# Nanobody mutations against SCO1/2

Target, protein SCO1/2 from Acetobacteraceae: MNRRAFVKAGLAAAAAPLALPLTAQTATFTSRGANYFTDAVVTTHEGRQARFYTDLLKNRRVIINFVFVGCTDICDSVTQNLVAVQELLGDRVGRDIFMYSISLLPDFDTPEVLKDYAERFAVKPGWSFLTGQPAEIDLLRWRLGFADIDPERDANIFEHAAMLRIGEERLDRWAMAAALLAPESLVGTINRVLPPPRAL

Starting nanobody, numbered sequentially: QVQLVESGGGLVQAGGSLRLSCGASGTLSELNLVGWYRQASGKQRELVASITRKGNPSYADSVKGRFTISRDNAKNTVYLQMNSLKPEDTAVYYCKALRATITSNYYYWGQGTQVTVSS

Predicted starting complex, target first:
Amino acid sequence: MNRRAFVKAGLAAAAAPLALPLTAQTATFTSRGANYFTDAVVTTHEGRQARFYTDLLKNRRVIINFVFVGCTDICDSVTQNLVAVQELLGDRVGRDIFMYSISLLPDFDTPEVLKDYAERFAVKPGWSFLTGQPAEIDLLRWRLGFADIDPERDANIFEHAAMLRIGEERLDRWAMAAALLAPESLVGTINRVLPPPRAL
Amino acid sequence: QVQLVESGGGLVQAGGSLRLSCGASGTLSELNLVGWYRQASGKQRELVASITRKGNPSYADSVKGRFTISRDNAKNTVYLQMNSLKPEDTAVYYCKALRATITSNYYYWGQGTQVTVSS
């Protein structure tokens, strides 16, 4: 008894739903460039002008937060926590990692005000406090991901002071972290995103 | 609602001193920042000094060592002691304050007080 009729089924194929090429986002590790991060002119707490993307971000490994001097509770706690992070990272800060604290309130936070602030916390080289034009700073905040789609939450400047952005710009590799995590936990995240240079 | 009222401006000879006062109608301790700004004729307004709620002062380089900002919560007043005055210090001086809350930022300005330093 022949049972060969079932053999025909093999070609219904494969009109398999055109298998979506799961283009794994093969990461073309392409930087987003100045058009995305903007080249807003900022001024450091030492009085030096810089273009944000071109001079401070491009091809750099960075740790970024937002601050304002009048935010004496959460911002001071964050700044003190980042002082401990700077100590743990040692001479990597200013060599292969650069730290930026960007003012949320540039009208109060002049370069001189930020200099006094940095001195009060004994901030070391490789960590710059940045001020600039309010509208341009606000755009930077959004482009750096310190934003909320809910306008009421986005208006909460204390919420923006609680976050840390860590990344390697050339690779478009970024992480966000709560800025008040234990310094050792933050350094663990920093070392995962920004591995130490191999050659000493 | 906070109102700020400046006083203590006037005419003084170079090398002299003045003390400006910024009286607050609300509770001074709820203001995150209080700052003194000045505007000379034909110039942009500039920050001269500021003080945080915790009493941490900051100064423009042009006045550092000559001016002292302080706050007295019992009197609801912020002071600017201006010593060794120069003709370049001639300006209208304004008090500005920030009250930042979870939901809003409130800015308050005084009306200004004239300081004139003659040579």

All structures and outcomes here are computed, with predicted complexes judged at their interface, and none is measured.

## Lys54→Gly/Leu98→Met/Ala100→Glu/Asn105→Tyr

Q: The starting nanobody is the reference. Its Lys54 meets target Thr72 and Asp73, while in CDR3 Leu98 touches target Phe108, Ala100 touches Phe158 and Asn105 grazes Ile157. What do these mutations do together?

A: They are expected to hurt badly, leaving no reliable binding pose. Losing the salt bridge to Asp73 or putting charge beside Phe158 could matter, but no single mutation can be blamed.

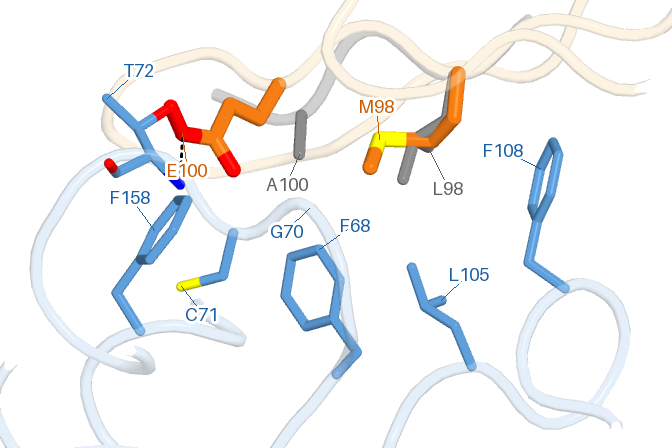
Ala100→Glu and Leu98→Met near target Phe108 and Phe158, with old side chains gray, new ones orange and target residues blue. Throughout, dashed lines are the polar contacts of just the one model drawn; the text follows the consensus of the predictions, so the two can differ.

## Leu98→Asp

Q: Binder Leu98 rests against target Phe108. How does aspartate fare there?

A: It comes out far behind in the prediction, with no dependable placement. Burying a carboxylate against an aromatic ring is probably costly.

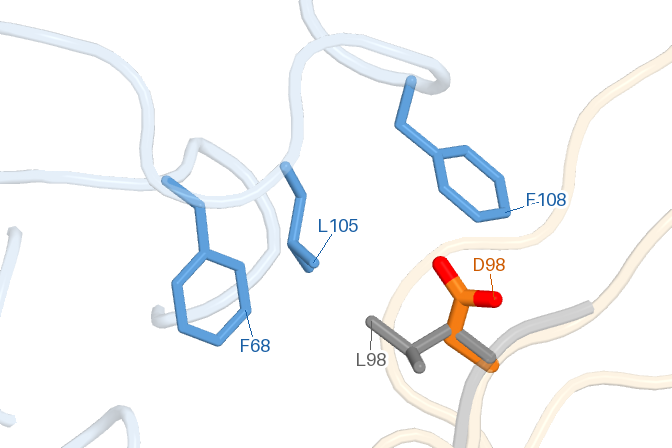
Leu98→Asp overlaid on the reference pose, near target Phe68, Leu105 and Phe108.

## Leu98→Lys

Q: What if the same leucine, against target Phe108, becomes lysine?

A: This is also expected to hurt greatly, and the pose is uncertain. The patch seems to reject either charge.

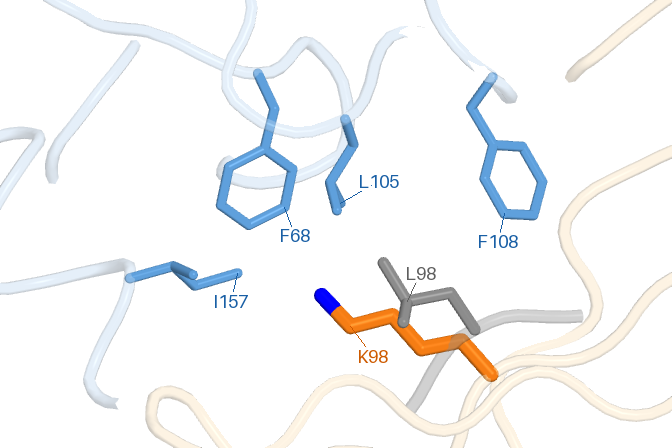
Lys replacing Leu98, overlaid on the reference pose, near target Leu105, Phe108 and Ile157.

## Ser104→Gly

Q: Ser104, in the binder's CDR3, has no consistent target contact. Does glycine change anything?

A: The mutant comes out ahead in the prediction and becomes the reference. Gly104 brushes target Ala155, and binder Ile102 now meets target Asn156. Glycine's backbone freedom may let the loop settle closer.

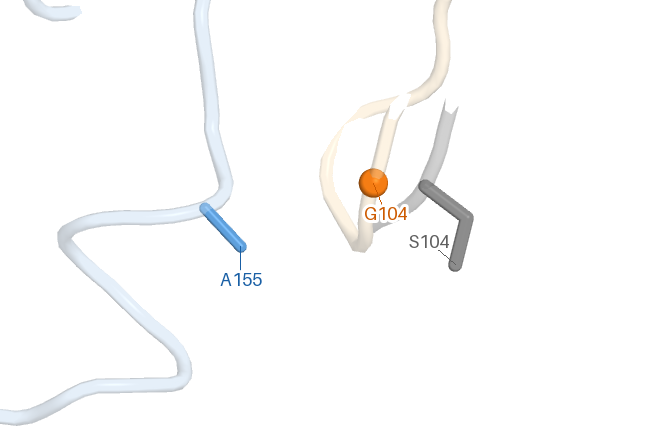
Ser104→Gly beside target Ala155.

## Asn56→Pro

Q: Asn56, in the binder's CDR2, lies against target Arg120. What does proline do?

A: It is expected to hurt severely, and the complex cannot be modelled with confidence. Proline restricts the backbone and lacks an amide hydrogen, so it may distort CDR2.

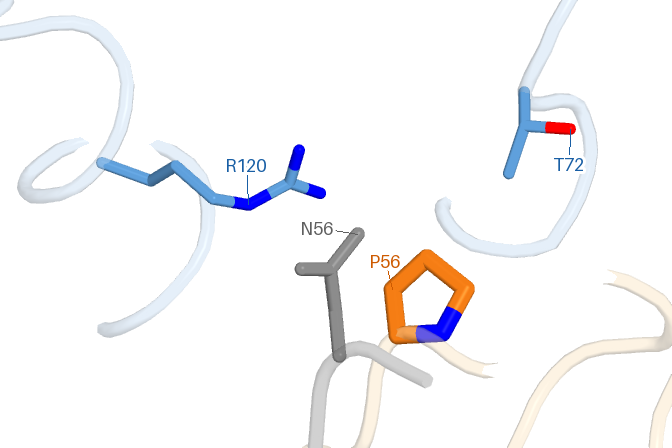
Asn56→Pro near target Thr72 and Arg120.

## Arg53→Tyr

Q: Binder Arg53, in CDR2, forms a salt bridge with target Asp73. How does tyrosine compare?

A: It falls far behind in the prediction. Tyr53 leans on target Thr72, which binder Thr52 and Lys54 both let go. New contacts with target Val69 and Gly70 apparently cannot offset this and the missing charge pair.

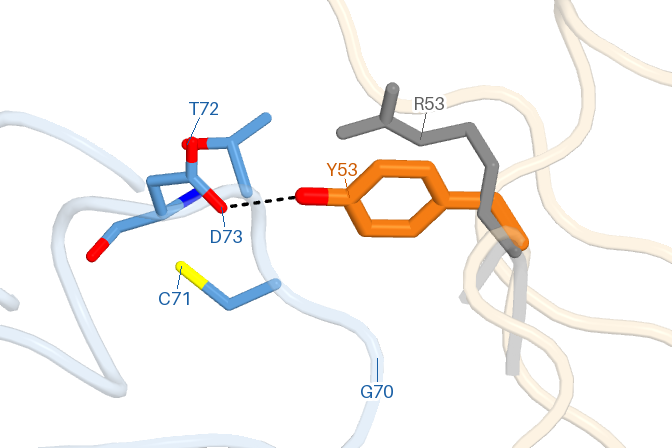
Arg53→Tyr beside target Thr72 and Asp73.

## Asn56→Tyr/Ile102→Ser/Asn105→Phe/Tyr107→His

Q: Binder Asn56, Ile102, Asn105 and Tyr107 touch target Arg120, Asn156, Ile157 and Phe108, respectively. What is their combined replacement expected to do?

A: It is expected to help, and this mutant becomes the reference. Tyr56 stays against Arg120, His107 skims target Leu105, and Phe105 nestles among target Phe68, Leu104, Leu105 and Ile157. Binder Ser102 and Gly104 make backbone-to-backbone hydrogen bonds with target Asn156 and Ala155. Filling the hydrophobic patch and pairing backbones plausibly both contribute, but no mutation is isolated.

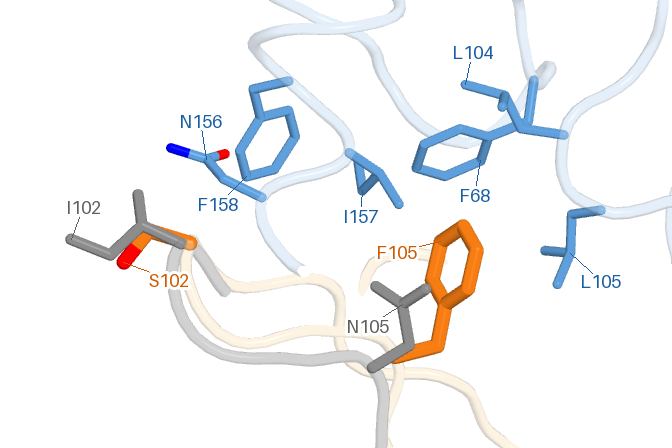
Asn105→Phe and Ile102→Ser near target Phe68, Leu105, Asn156 and Ile157.

## Ser50→Tyr

Q: Binder Ser50, in CDR2, touches target Phe108. What happens with an aromatic ring here?

A: The prediction puts it far behind. Tyr50 reaches target Val69, Phe108 and Val113, but binder Tyr37 loses its hydrogen bond to the target Asp107 backbone. Binder Leu47 and Ser58 also leave target Thr110 and Val113. The ring probably wedges the surfaces apart.

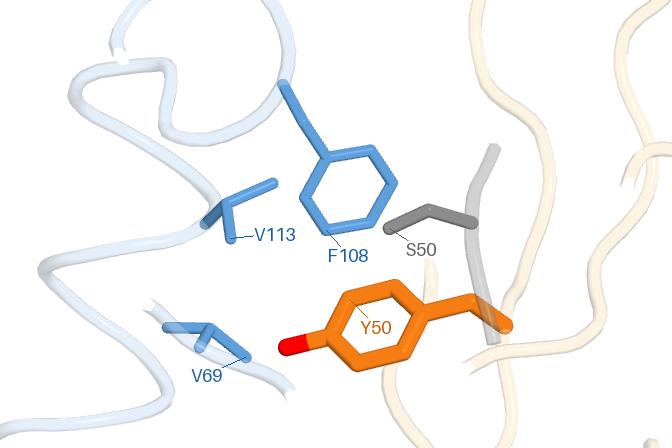
Ser50→Tyr among target Val69, Phe108 and Val113.

## Leu98→Glu

Q: Binder Leu98 now touches target Leu105 and Phe108. How does glutamate fare?

A: It is expected to hurt greatly, yielding no trustworthy pose. As with aspartate and lysine, charge in a nonpolar site is the likely problem.

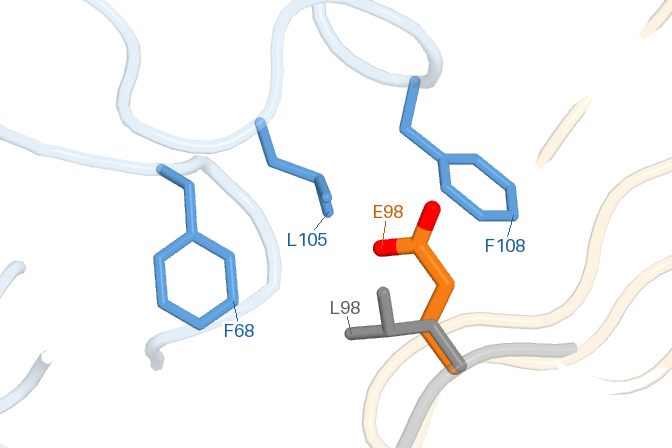
Leu98→Glu overlaid on the reference pose, near target Phe68, Leu105 and Phe108.

## Ser58→Arg

Q: Binder Ser58, in CDR2, touches target Val113 and hydrogen-bonds to Asp116. What does arginine bring?

A: The mutant trails far behind in the prediction and has no settled placement. Arginine could in principle pair with Asp116, but it may be too long for this close contact with the helix.

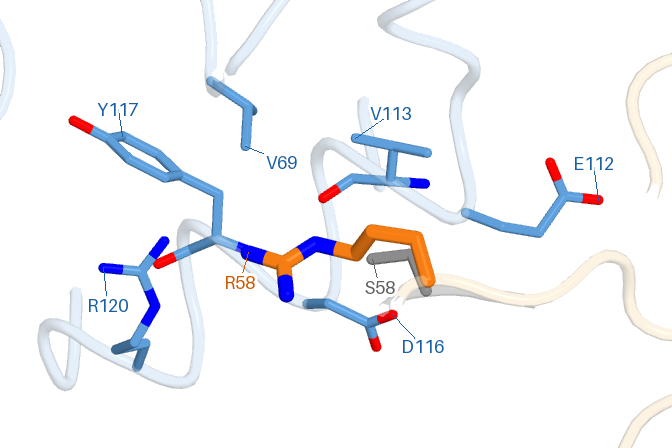
Ser58→Arg overlaid on the reference pose, near target Val113, Asp116 and Arg120.

## Leu33→Thr/Ser50→Trp/Tyr56→Leu/Phe105→Val

Q: Binder Leu33, in CDR1, touches target Gly70 and Phe108. Ser50 meets Phe108, Tyr56 meets Arg120, and Phe105 fills the patch around target Leu105. What follows from changing them all?

A: A large loss is predicted, with no convincing pose. Trp50 may crowd the interface as tyrosine seemed to, and Val105 may underfill its patch, but the effects cannot be separated.

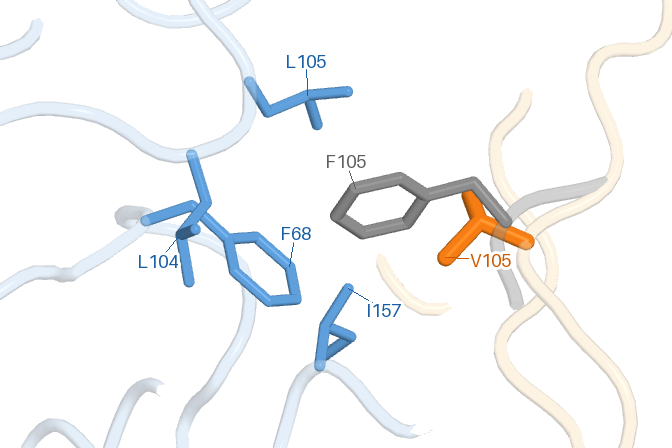
Phe105→Val overlaid on the reference pose, near target Phe68, Leu104, Leu105 and Ile157.

## Lys96→Glu

Q: Lys96, at the base of the binder's CDR3, lies against target Phe108. What does reversing its charge do?

A: It is expected to hurt badly, and the pose becomes unreliable. Glutamate offers the ring less hydrocarbon and may repel nearby target Asp107.

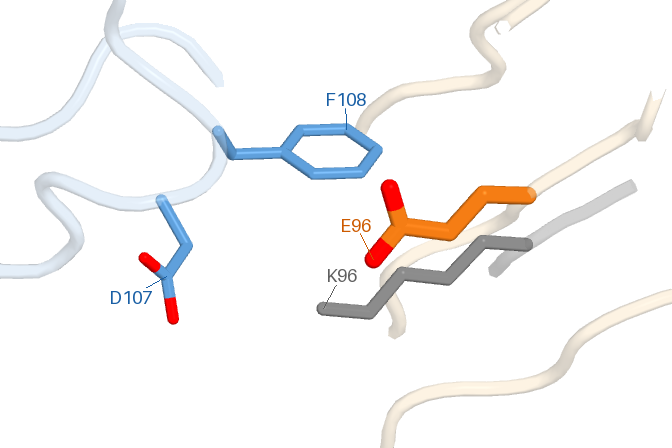
Lys96→Glu near target Asp107 and Phe108.

## Gly104→Ser

Q: Binder Gly104 pairs its backbone with that of target Ala155. What if serine returns?

A: The mutant comes out far behind in the prediction. Ser104 only grazes target Ile157, and the backbone bonds to Ala155 and Asn156 disappear. Binder Ala100 also leaves target Phe158. The loop probably needs a shape that glycine adopts more easily.

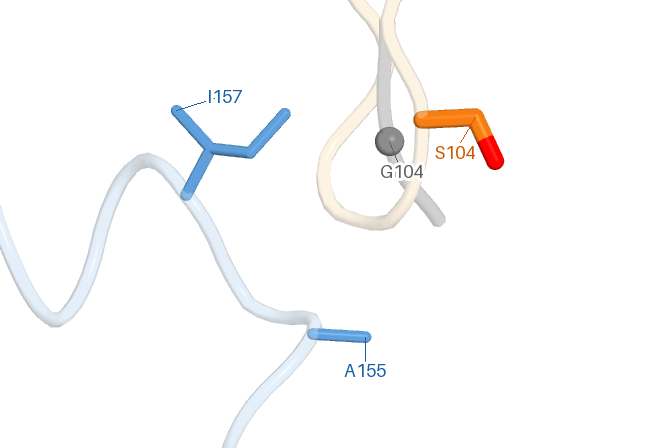
Gly104→Ser near target Ala155 and Ile157.

## Ser50→Val

Q: Binder Ser50 sits against target Phe108. How does valine do?

A: It is expected to hurt, though less than tyrosine. Val50 keeps the contact, but binder Tyr37 slips off Phe108, and Lys54 loses its hydrogen bond to the target Thr72 backbone. Even modest extra bulk may shift the fit.

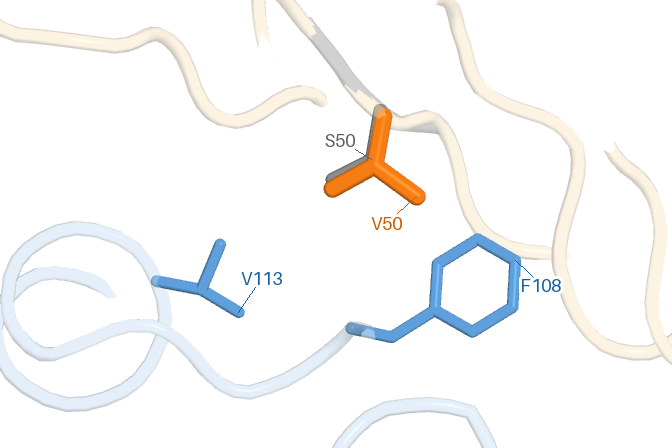
Ser50→Val near target Phe108 and Val113.

## Leu98→Ala

Q: Binder Leu98 contacts target Leu105 and Phe108. What is the effect of trimming it to alanine?

A: Alanine comes out ahead in the prediction, giving a new reference. Ala98 keeps only Phe108, and binder Lys54 lacks its bond to the target Thr72 backbone. However, binder Lys96 gains a salt bridge with target Asp107, and Ala100 reaches target Ile157. A smaller, still uncharged side chain may let CDR3 sit closer.

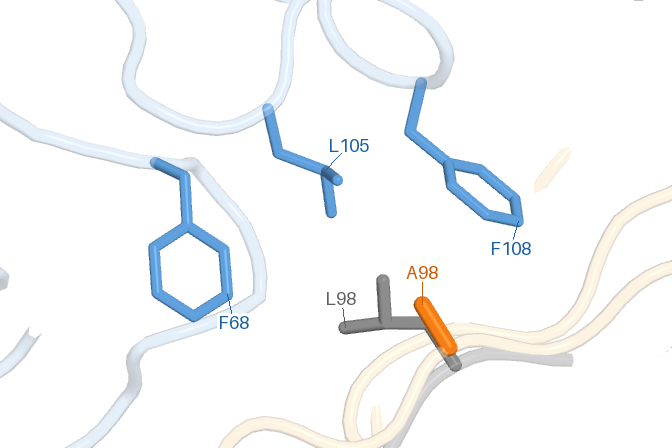
Leu98→Ala near target Phe68, Leu105 and Phe108.

## Ser50→Asn

Q: Binder Ser50 still touches target Phe108. How does the polar asparagine compare?

A: It is expected to hurt. Asn50 hydrogen-bonds to the Phe108 backbone, but binder Leu47 loses contact with that residue. Every replacement tried here is larger than serine, so limited room is the likely explanation.

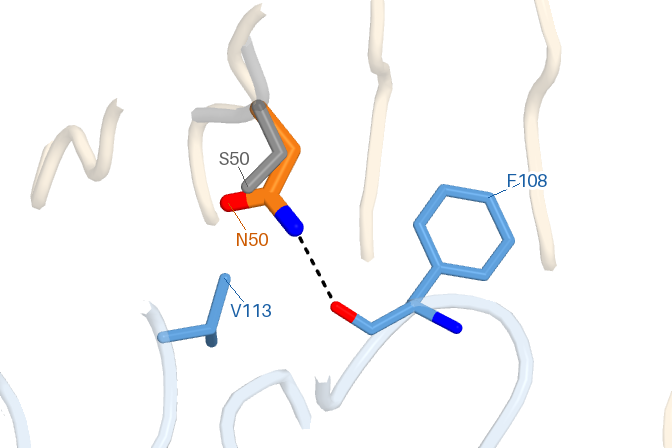
Ser50→Asn near target Phe108 and Val113.

## The resulting design

The best design carries Asn56→Tyr/Leu98→Ala/Ile102→Ser/Ser104→Gly/Asn105→Phe/Tyr107→His. It comes out far ahead of the start in the prediction, with a confidently modelled interface.

Its sequence: QVQLVESGGGLVQAGGSLRLSCGASGTLSELNLVGWYRQASGKQRELVASITRKGYPSYADSVKGRFTISRDNAKNTVYLQMNSLKPEDTAVYYCKAARATSTGFYHYWGQGTQVTVSS

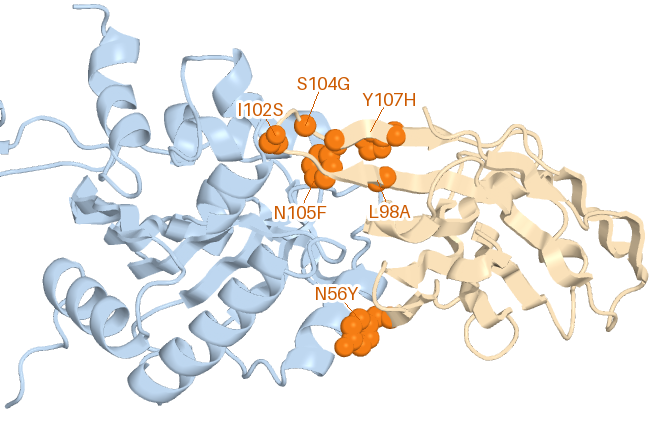
The final complex, with the target pale blue, the binder pale orange and side chains that differ from the start as orange spheres.

## What this target wants

The predictions favor a close fit around target Phe108, which binder Leu33, Leu47, Ser50, Lys96 and Ala98 surround. Position 50 does best as serine, 98 as small, nonpolar alanine, and 96 as lysine, whose charge pairs with target Asp107. Binder Tyr37 hydrogen-bonds to that aspartate's backbone.

In CDR3, the predictions favor glycine at 104, which appears to permit backbone pairing with target Ala155 and Asn156. Binder Phe105 covers the hydrophobic patch of target Phe68, Leu104, Leu105 and Ile157, with Ala100 alongside, although the phenylalanine's benefit is never tested alone.

In CDR2, they favor keeping Arg53 and the small hydroxyl side chain of Ser58, which bonds to target Asp116. Tyr56 is compatible with target Arg120.

They disfavor charge at binder position 98, glutamate at 96, anything bulkier at 50, tyrosine at 53, proline at 56, arginine at 58 and serine at 104. An added local contact, as at position 50, can come at the expense of the surrounding fit.